# Editing a minibinder against a Streptomyces PASTA domain-containing protein

The target is a PASTA domain-containing protein from Streptomyces.

Target sequence: MRFPVRASALALAGGLAVAGCASDSAPAPAEFASQKGQALGKAEERARQAGLTFSSHDASEGDRAPRADWSVCFQSQGERSVEFAVVRKAETCPSADGRPIPWLRMPDVSGRPVSSARAELTDIETVLMKGVRLVGARPGVNPHAHPGDGTSDSWTVCSQRPVPGTALDERWQAEEDIELLVARPGTRCP

Starting binder sequence: MDEEYKEMMDYIRDEVKRYKKKLEKGGLTANQLRYMITDLSEDMKEIKEFVEENKLTEKRKKEAKKLYLDALKVRELAIKEFKKYKKRKKR

This is the structural model for those sequences.
Amino acid sequence: MRFPVRASALALAGGLAVAGCASDSAPAPAEFASQKGQALGKAEERARQAGLTFSSHDASEGDRAPRADWSVCFQSQGERSVEFAVVRKAETCPSADGRPIPWLRMPDVSGRPVSSARAELTDIETVLMKGVRLVGARPGVNPHAHPGDGTSDSWTVCSQRPVPGTALDERWQAEEDIELLVARPGTRCP
Amino acid sequence: MDEEYKEMMDYIRDEVKRYKKKLEKGGLTANQLRYMITDLSEDMKEIKEFVEENKLTEKRKKEAKKLYLDALKVRELAIKEFKKYKKRKKR
């Protein structure tokens, strides 16, 4: 039994008055298409335009409060209603509603400034309690003047370990940290 | 801007309160804790970016800082609980 959440998240949903109890008799629109992959806010607007009431819930094993920019993984339709199951935009849909979200996968941060790469890796560092090490892409180059002070923020990520798409599961977590090979701005990666 | 600030703050306050209660009640799975940690991290990022990108009164800067720290405290509790499930193992 899922809670559609959020009076506050529905600050703009106030288009539904109490008067809905008498007017709807025709069959539900058979044409309301799957909104899988769409932003929740767009999916809800389309449901509203189709004359459907709507609600939403976290598609994961969790109990998080959906937001308009989350992505639809599943929908279930009643006669005059639709329920959206959603995860955050960057998350992979679970295999079924209420199942765990797949483990994080290493994003592709190559070619980006270190500052951009760190921003994308923030959740991985936090959840997995792993550091991101910077190593010079060329012998003798040292990106660490002062770790964590932003000195190499503008350097370019040339390559990364683990490679993009690697599942960051328990096996990887036991053996590896994240490592970025970096080059000074304006120099080519080897 | 004024309405956007209020919506952000109300949303995050409610979420932090709810997560704190869930942690106090206990019984959360490792995955539920992981999602909570990630969600609180996004909340903290959202607050920080809002403060950096907008000109806020000193009163509002104080409110945002307090909420940031409240979210941080709850996230630290969730991480502590999560660590109980995630021990280092070979294989």

Structures and binding changes alike reflect a model's predictions for each variant, not measurements.

## K86L

The edit K86L, in the binder's helix 3, is computed to be favorable. Lysine rests against target E170, whereas leucine lies against target Q173. Nearby, binder Y85 gains packing and a hydrogen bond with target E170, and binder K90 meets target A174. The shorter, uncharged side chain may help this end of the helix settle. This variant becomes the template, the running best on which further edits are made.

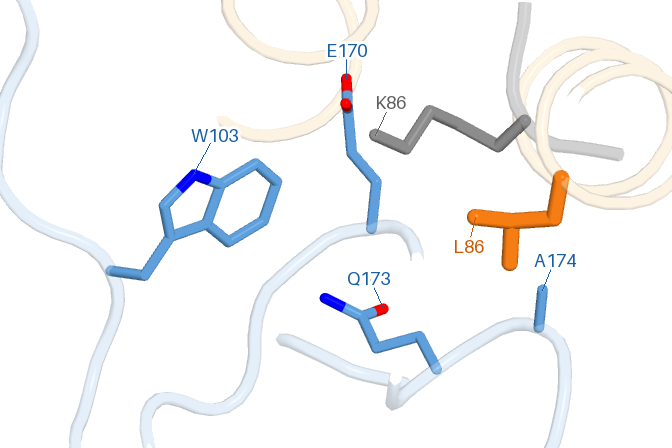
K86L, with the old side chain in gray, the new in orange, and target W103, E170, Q173 and A174 in blue. Each close-up shows one of several predicted models, with close polar atoms joined by dashes; the text counts only contacts that most of the models share.

## T29S and K65R

Together, T29S and K65R are computed to be neutral. In a binder loop, T29 only grazes target E61, and serine has no lasting partner. Position 65, in helix 3, makes no steady target contact as lysine or arginine. These conservative edits appear to disturb little, and the template stays.

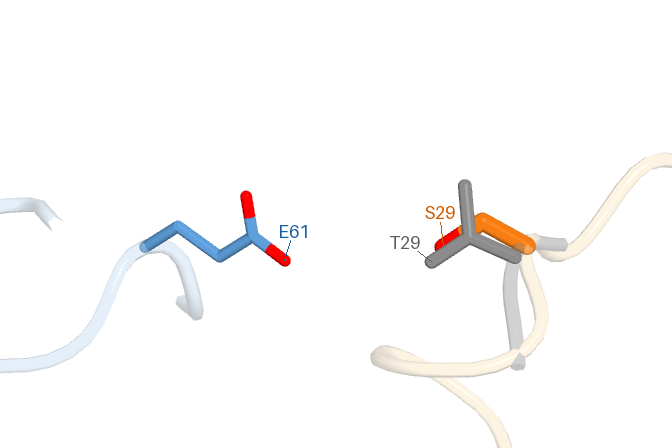
T29S, shown with target E61.

## A30Q and F82N

The variant carrying A30Q and F82N is also computed to be neutral. Binder position 30, in helix 2, switches from target E170 to W103. In helix 3, the ring against target Q173 gives way to an amide that hydrogen-bonds to the backbone of target V127. Binder K22 and Q32 gain contacts while Y85, L86 and K90 lose packing, so gains and losses may cancel. Neither edit is kept.

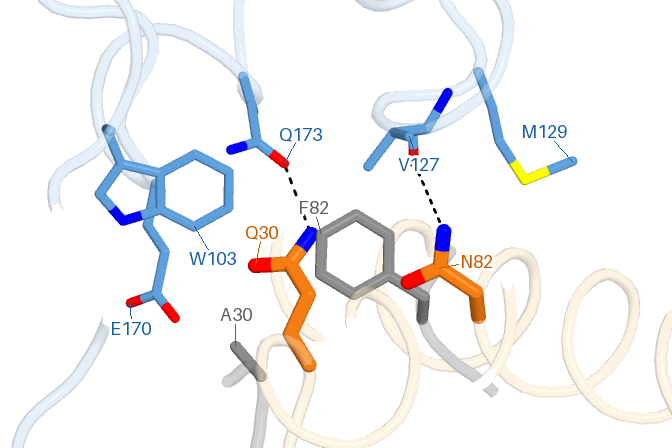
F82N and A30Q with target W103, V127, M129, E170 and Q173.

## N31L and L86R

Combining N31L with L86R is computed to be strongly unfavorable. In the template, N31 of helix 2 touches and hydrogen-bonds to target E61, and L86 lies against target Q173. One edit removes a polar amide and the other restores a positive charge. The model cannot place this binder confidently, and the pair alone does not reveal which edit is responsible. Both are dropped.

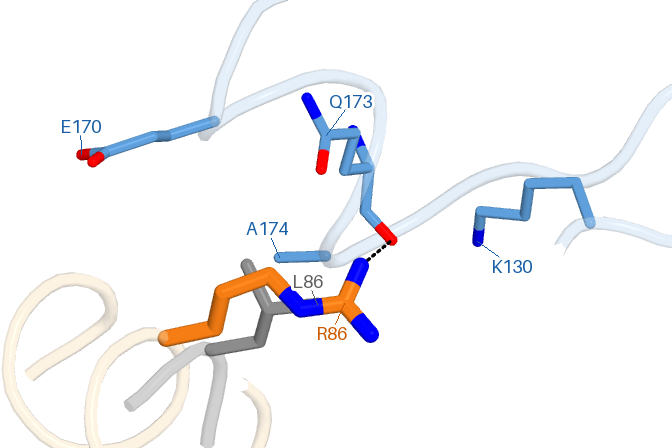
L86R with target K130, E170, Q173 and A174.

## Y35H

In helix 2, Y35H is computed to be strongly unfavorable. The binder's tyrosine spans two target loops, lying against S60, E61 and G62 in one and I101 in the other, where it also hydrogen-bonds to the backbone. Histidine retains only the packing with I101. Its smaller ring probably lacks the reach to join the loops, and the template keeps tyrosine.

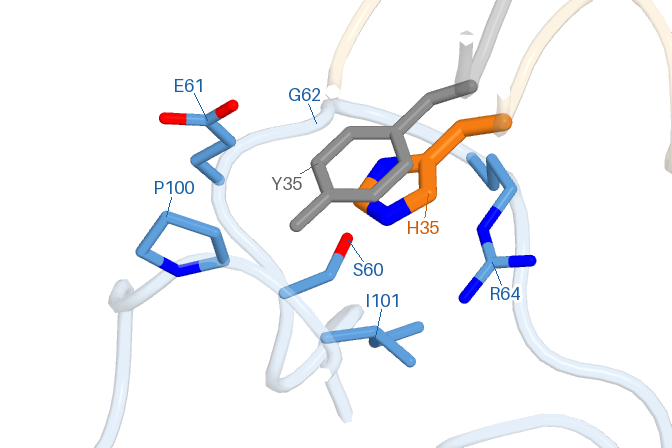
Y35H with target S60, E61, G62, R64, P100 and I101.

## N31L

On its own, N31L is computed to be strongly unfavorable and is set aside. Again no reliable bound arrangement emerges, so this edit suffices for a large loss without L86R. Leucine is close to asparagine in size but cannot donate a hydrogen bond from its side chain to target E61, which suggests that polarity matters here.

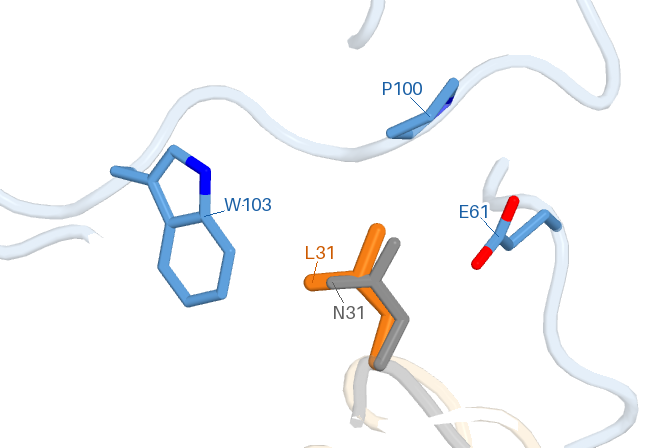
N31L with target E61, P100 and W103.

## E46D

The shortening edit E46D, in helix 2, is computed to be unfavorable. Both acids form a salt bridge with target R67. The variant even adds contacts: binder D46, M8 and Y11 meet target F3, and binder D14 pairs with target R6. These contacts do not explain the decline, although glutamate's extra length may allow better geometry. E46 stays.

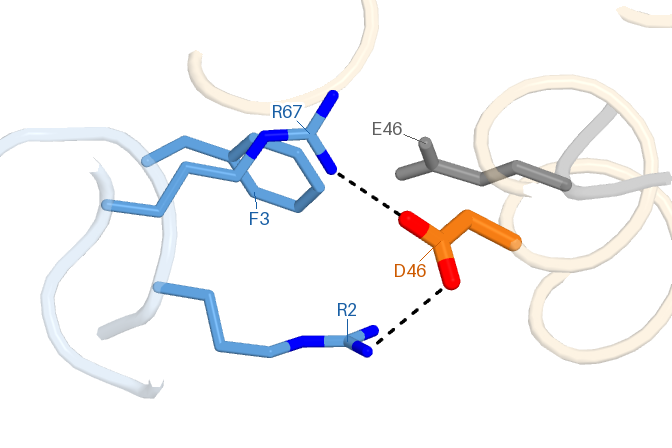
E46D with target R2, F3 and R67.

## Y19K and E46N

Y19K and E46N are computed to be unfavorable as a pair, and neither is adopted. Binder Y19, in helix 1, only brushes target R64, and lysine finds no steady partner. Uncharged N46 loses the salt bridge to target R67, while binder D39 and E42 gain contacts with target R88. The lost charge pair is a plausible cause, but Y19K may contribute.

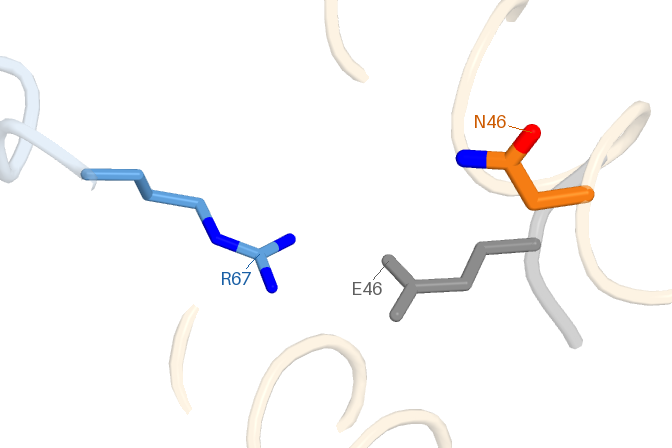
E46N, shown with target R67.

## Y35F

Although it removes only a hydroxyl group, Y35F is computed to be strongly unfavorable. Phenylalanine keeps the aromatic ring but cannot reproduce tyrosine's hydrogen bond to the backbone of target I101, and the binder's placement becomes uncertain. Together with Y35H, this suggests that the site favors a hydrogen-bonding group held at tyrosine's full reach. The template is unchanged.

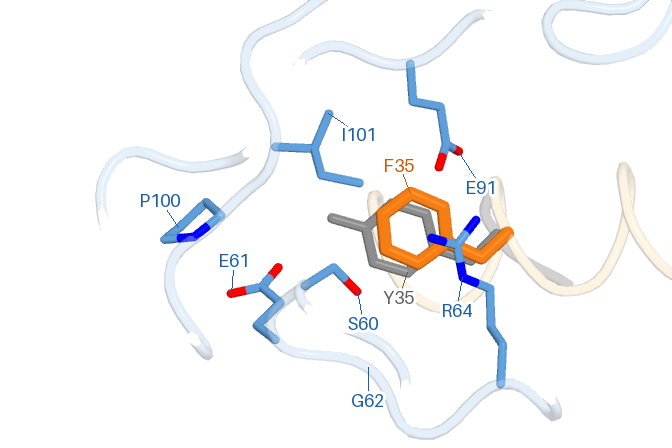
Y35F with target S60, E61, G62, R64, E91, P100 and I101.

## Y85H and K90L

The effect of Y85H with K90L, both in helix 3, is computed to be negligible. Histidine gives up tyrosine's packing and hydrogen bond with target E170, which binder K89 now touches. Leucine keeps the contact with target A174 and adds E175. This end of the interface seems to accept alternative arrangements. Neither edit is carried forward.

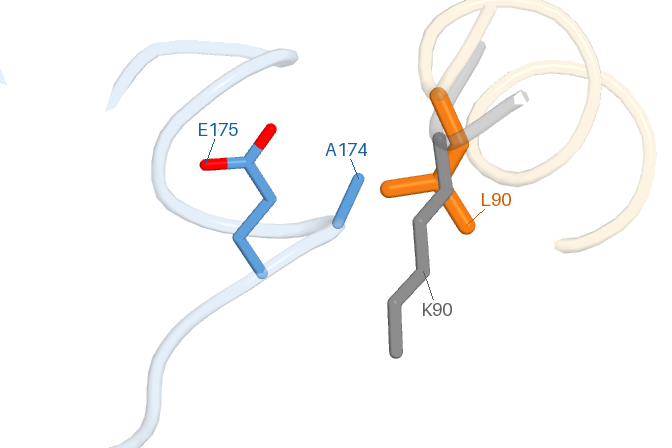
K90L with target A174 and E175.

## M36Y and S41H

Two edits in helix 2, M36Y and S41H, are together computed to be favorable. Methionine has no steady target contact, but tyrosine hydrogen-bonds to target D63. Serine scarcely reaches target T126, whereas histidine rests against it and hydrogen-bonds to target D123. Binder N31 also meets target P100, and binder R75 bonds to the backbone of target T126.

Polar rings plausibly reach acidic partners that the old side chains cannot engage, though neither edit can be credited alone. Both enter the template.

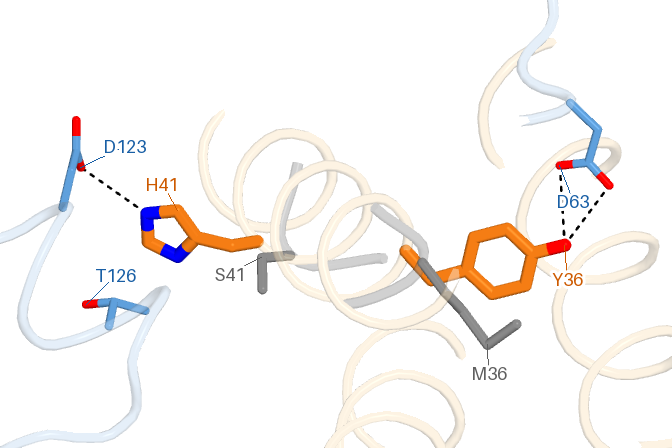
S41H and M36Y with target D63, D123 and T126.

## I37V and T38V

On the new template, I37V with T38V is computed to be neutral. Both sit in helix 2. Position 37 still touches target M129 with one carbon fewer, and nonpolar V38 makes firmer contact with target V127 than threonine does. Binder R18 and R75 lose their hydrogen bonds to the target backbone, possibly offsetting that gain. The template stands.

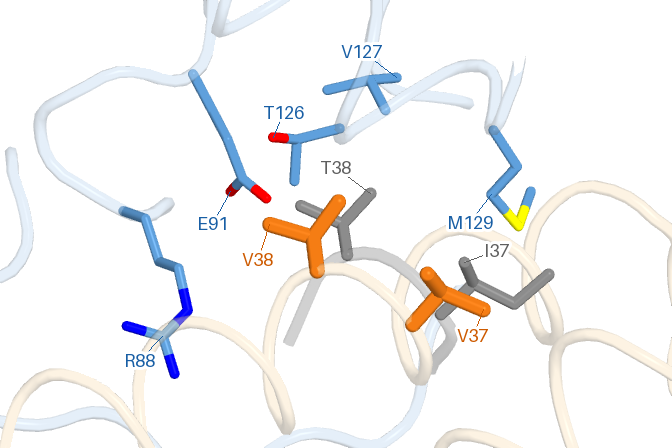
I37V and T38V with target R88, E91, T126, V127 and M129.

## D39Y and R75T

When D39Y accompanies R75T, the result is computed to be strongly unfavorable. Binder D39, in helix 2, forms salt bridges with target R64 and R88, despite lying near the acidic target E91. Tyrosine loses both and lies against target R67 and W70. In helix 3, T75 loses arginine's bond to the backbone of target T126.

New contacts from binder A30 and Q32 do not compensate. Since the preceding variant loses the R75 bond with no net cost, the missing salt bridges are the likelier cause, although the edits are not separated. Both are discarded.

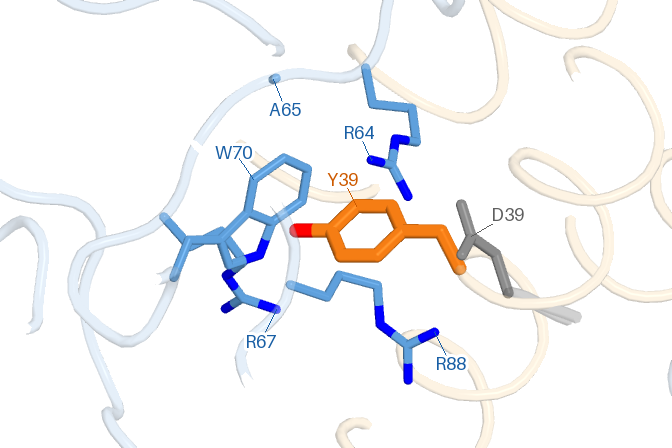
D39Y with target R64, A65, R67, W70 and R88.

## Q32V

Near the start of helix 2, Q32V is computed to be favorable. Glutamine only skims target E61 and G62, while valine sits against E61. A compact nonpolar group may fit the carbon portion of that glutamate better than a flexible amide does. The gain comes even though binder R18 loses its bond to the backbone of target D63 and binder D39 loses packing with target R64. V32 joins the template.

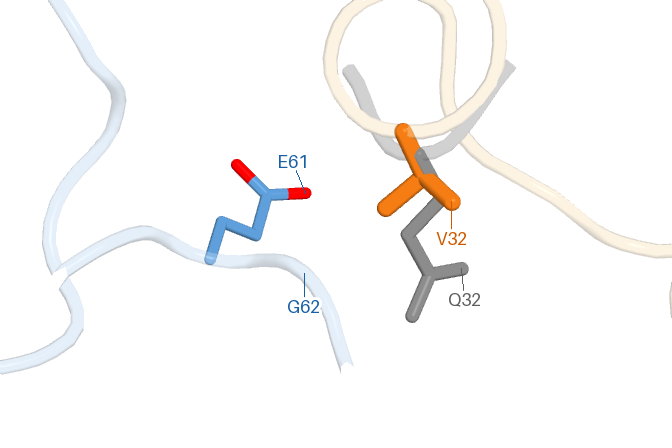
Q32V with target E61 and G62.

## H41Y

Exchanging one ring for another, H41Y is computed to be neutral. Either side chain rests on target T126, and histidine's earlier bond to target D123 is already absent from this template. Binder Y36 loses its hydrogen bond to target D63 without evident cost, so that bond may be dispensable. H41 remains.

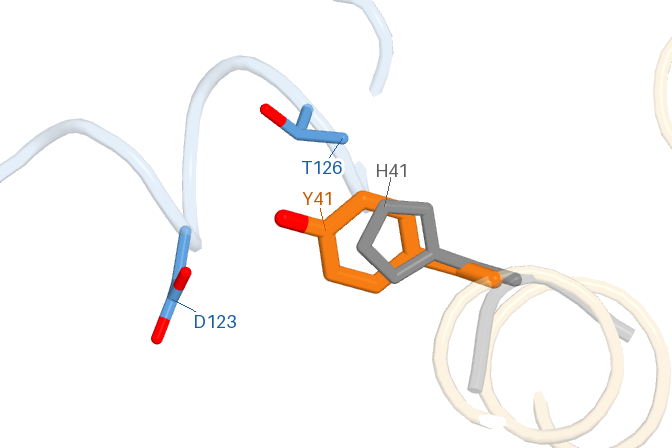
H41Y with target D123 and T126.

## Y35G and E46R

The combination of Y35G and E46R is computed to be unfavorable. Glycine gives up tyrosine's span between the target loops and only grazes target R64. Arginine still touches target R67 but replaces a salt bridge with neighboring positive charges. Among other shifts, binder N31 moves its hydrogen bond from target E61 to the backbone of target I101, and binder E7 loses its salt bridge to target R67.

Either edit could contribute, and neither is kept. The contacts do not clearly explain why the decline is milder than with Y35H or Y35F.

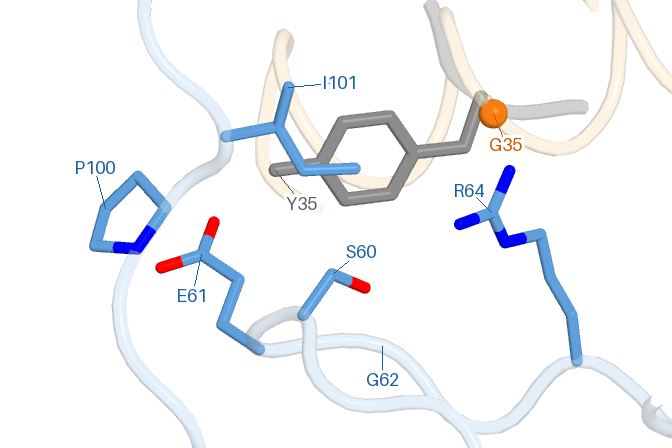
Y35G with target S60, E61, G62, R64, P100 and I101.

## The design with Q32V, M36Y, S41H and K86L

The best design overall carries Q32V, M36Y, S41H and K86L. Relative to the start, the combination is computed to be strongly favorable, and its interface is predicted with confidence.

Final binder sequence: MDEEYKEMMDYIRDEVKRYKKKLEKGGLTANVLRYYITDLHEDMKEIKEFVEENKLTEKRKKEAKKLYLDALKVRELAIKEFKKYLKRKKR

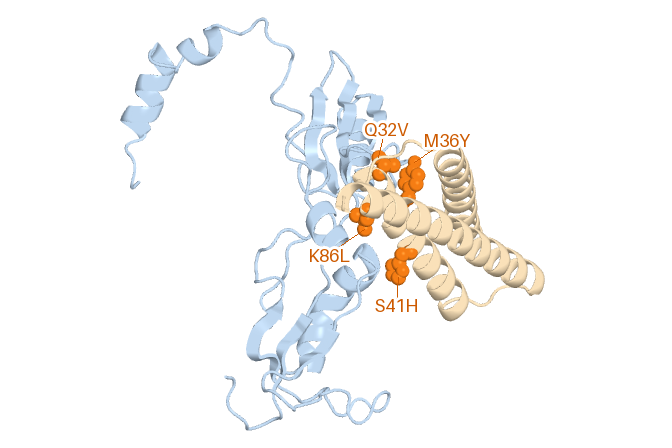
The whole final complex, with the target in pale blue, the binder in pale orange and side chains that differ from the start as orange spheres.

## What the target wants from a binder

The predictions favor an interface carried by binder helix 2. The clearest preferences are asparagine at 31, hydrogen-bonding to target E61, and tyrosine at 35, joining the target's S60 to G62 loop with I101. Acids suit the target's arginines: glutamate at binder position 46 faces R67 and, on evidence from a paired edit, aspartate at 39 suits R64 and R88.

Around this core, the predictions favor compact, nonpolar valine at binder position 32 and leucine at 86, against target E170 and Q173. Tyrosine at 36 and histidine at 41 are favored as a pair, with tyrosine serving about equally at 41. Binder positions 29, 30, 37, 38, 65, 82, 85 and 90 tolerate the paired edits tried.

The changes to avoid, by these predictions, are a nonpolar replacement for binder N31, loss of the hydroxyl or reach of Y35, and shortening of E46. Variants that remove the negative charge at 39 or 46 also fare worse. At the core positions, even a close chemical relative can weaken predicted binding.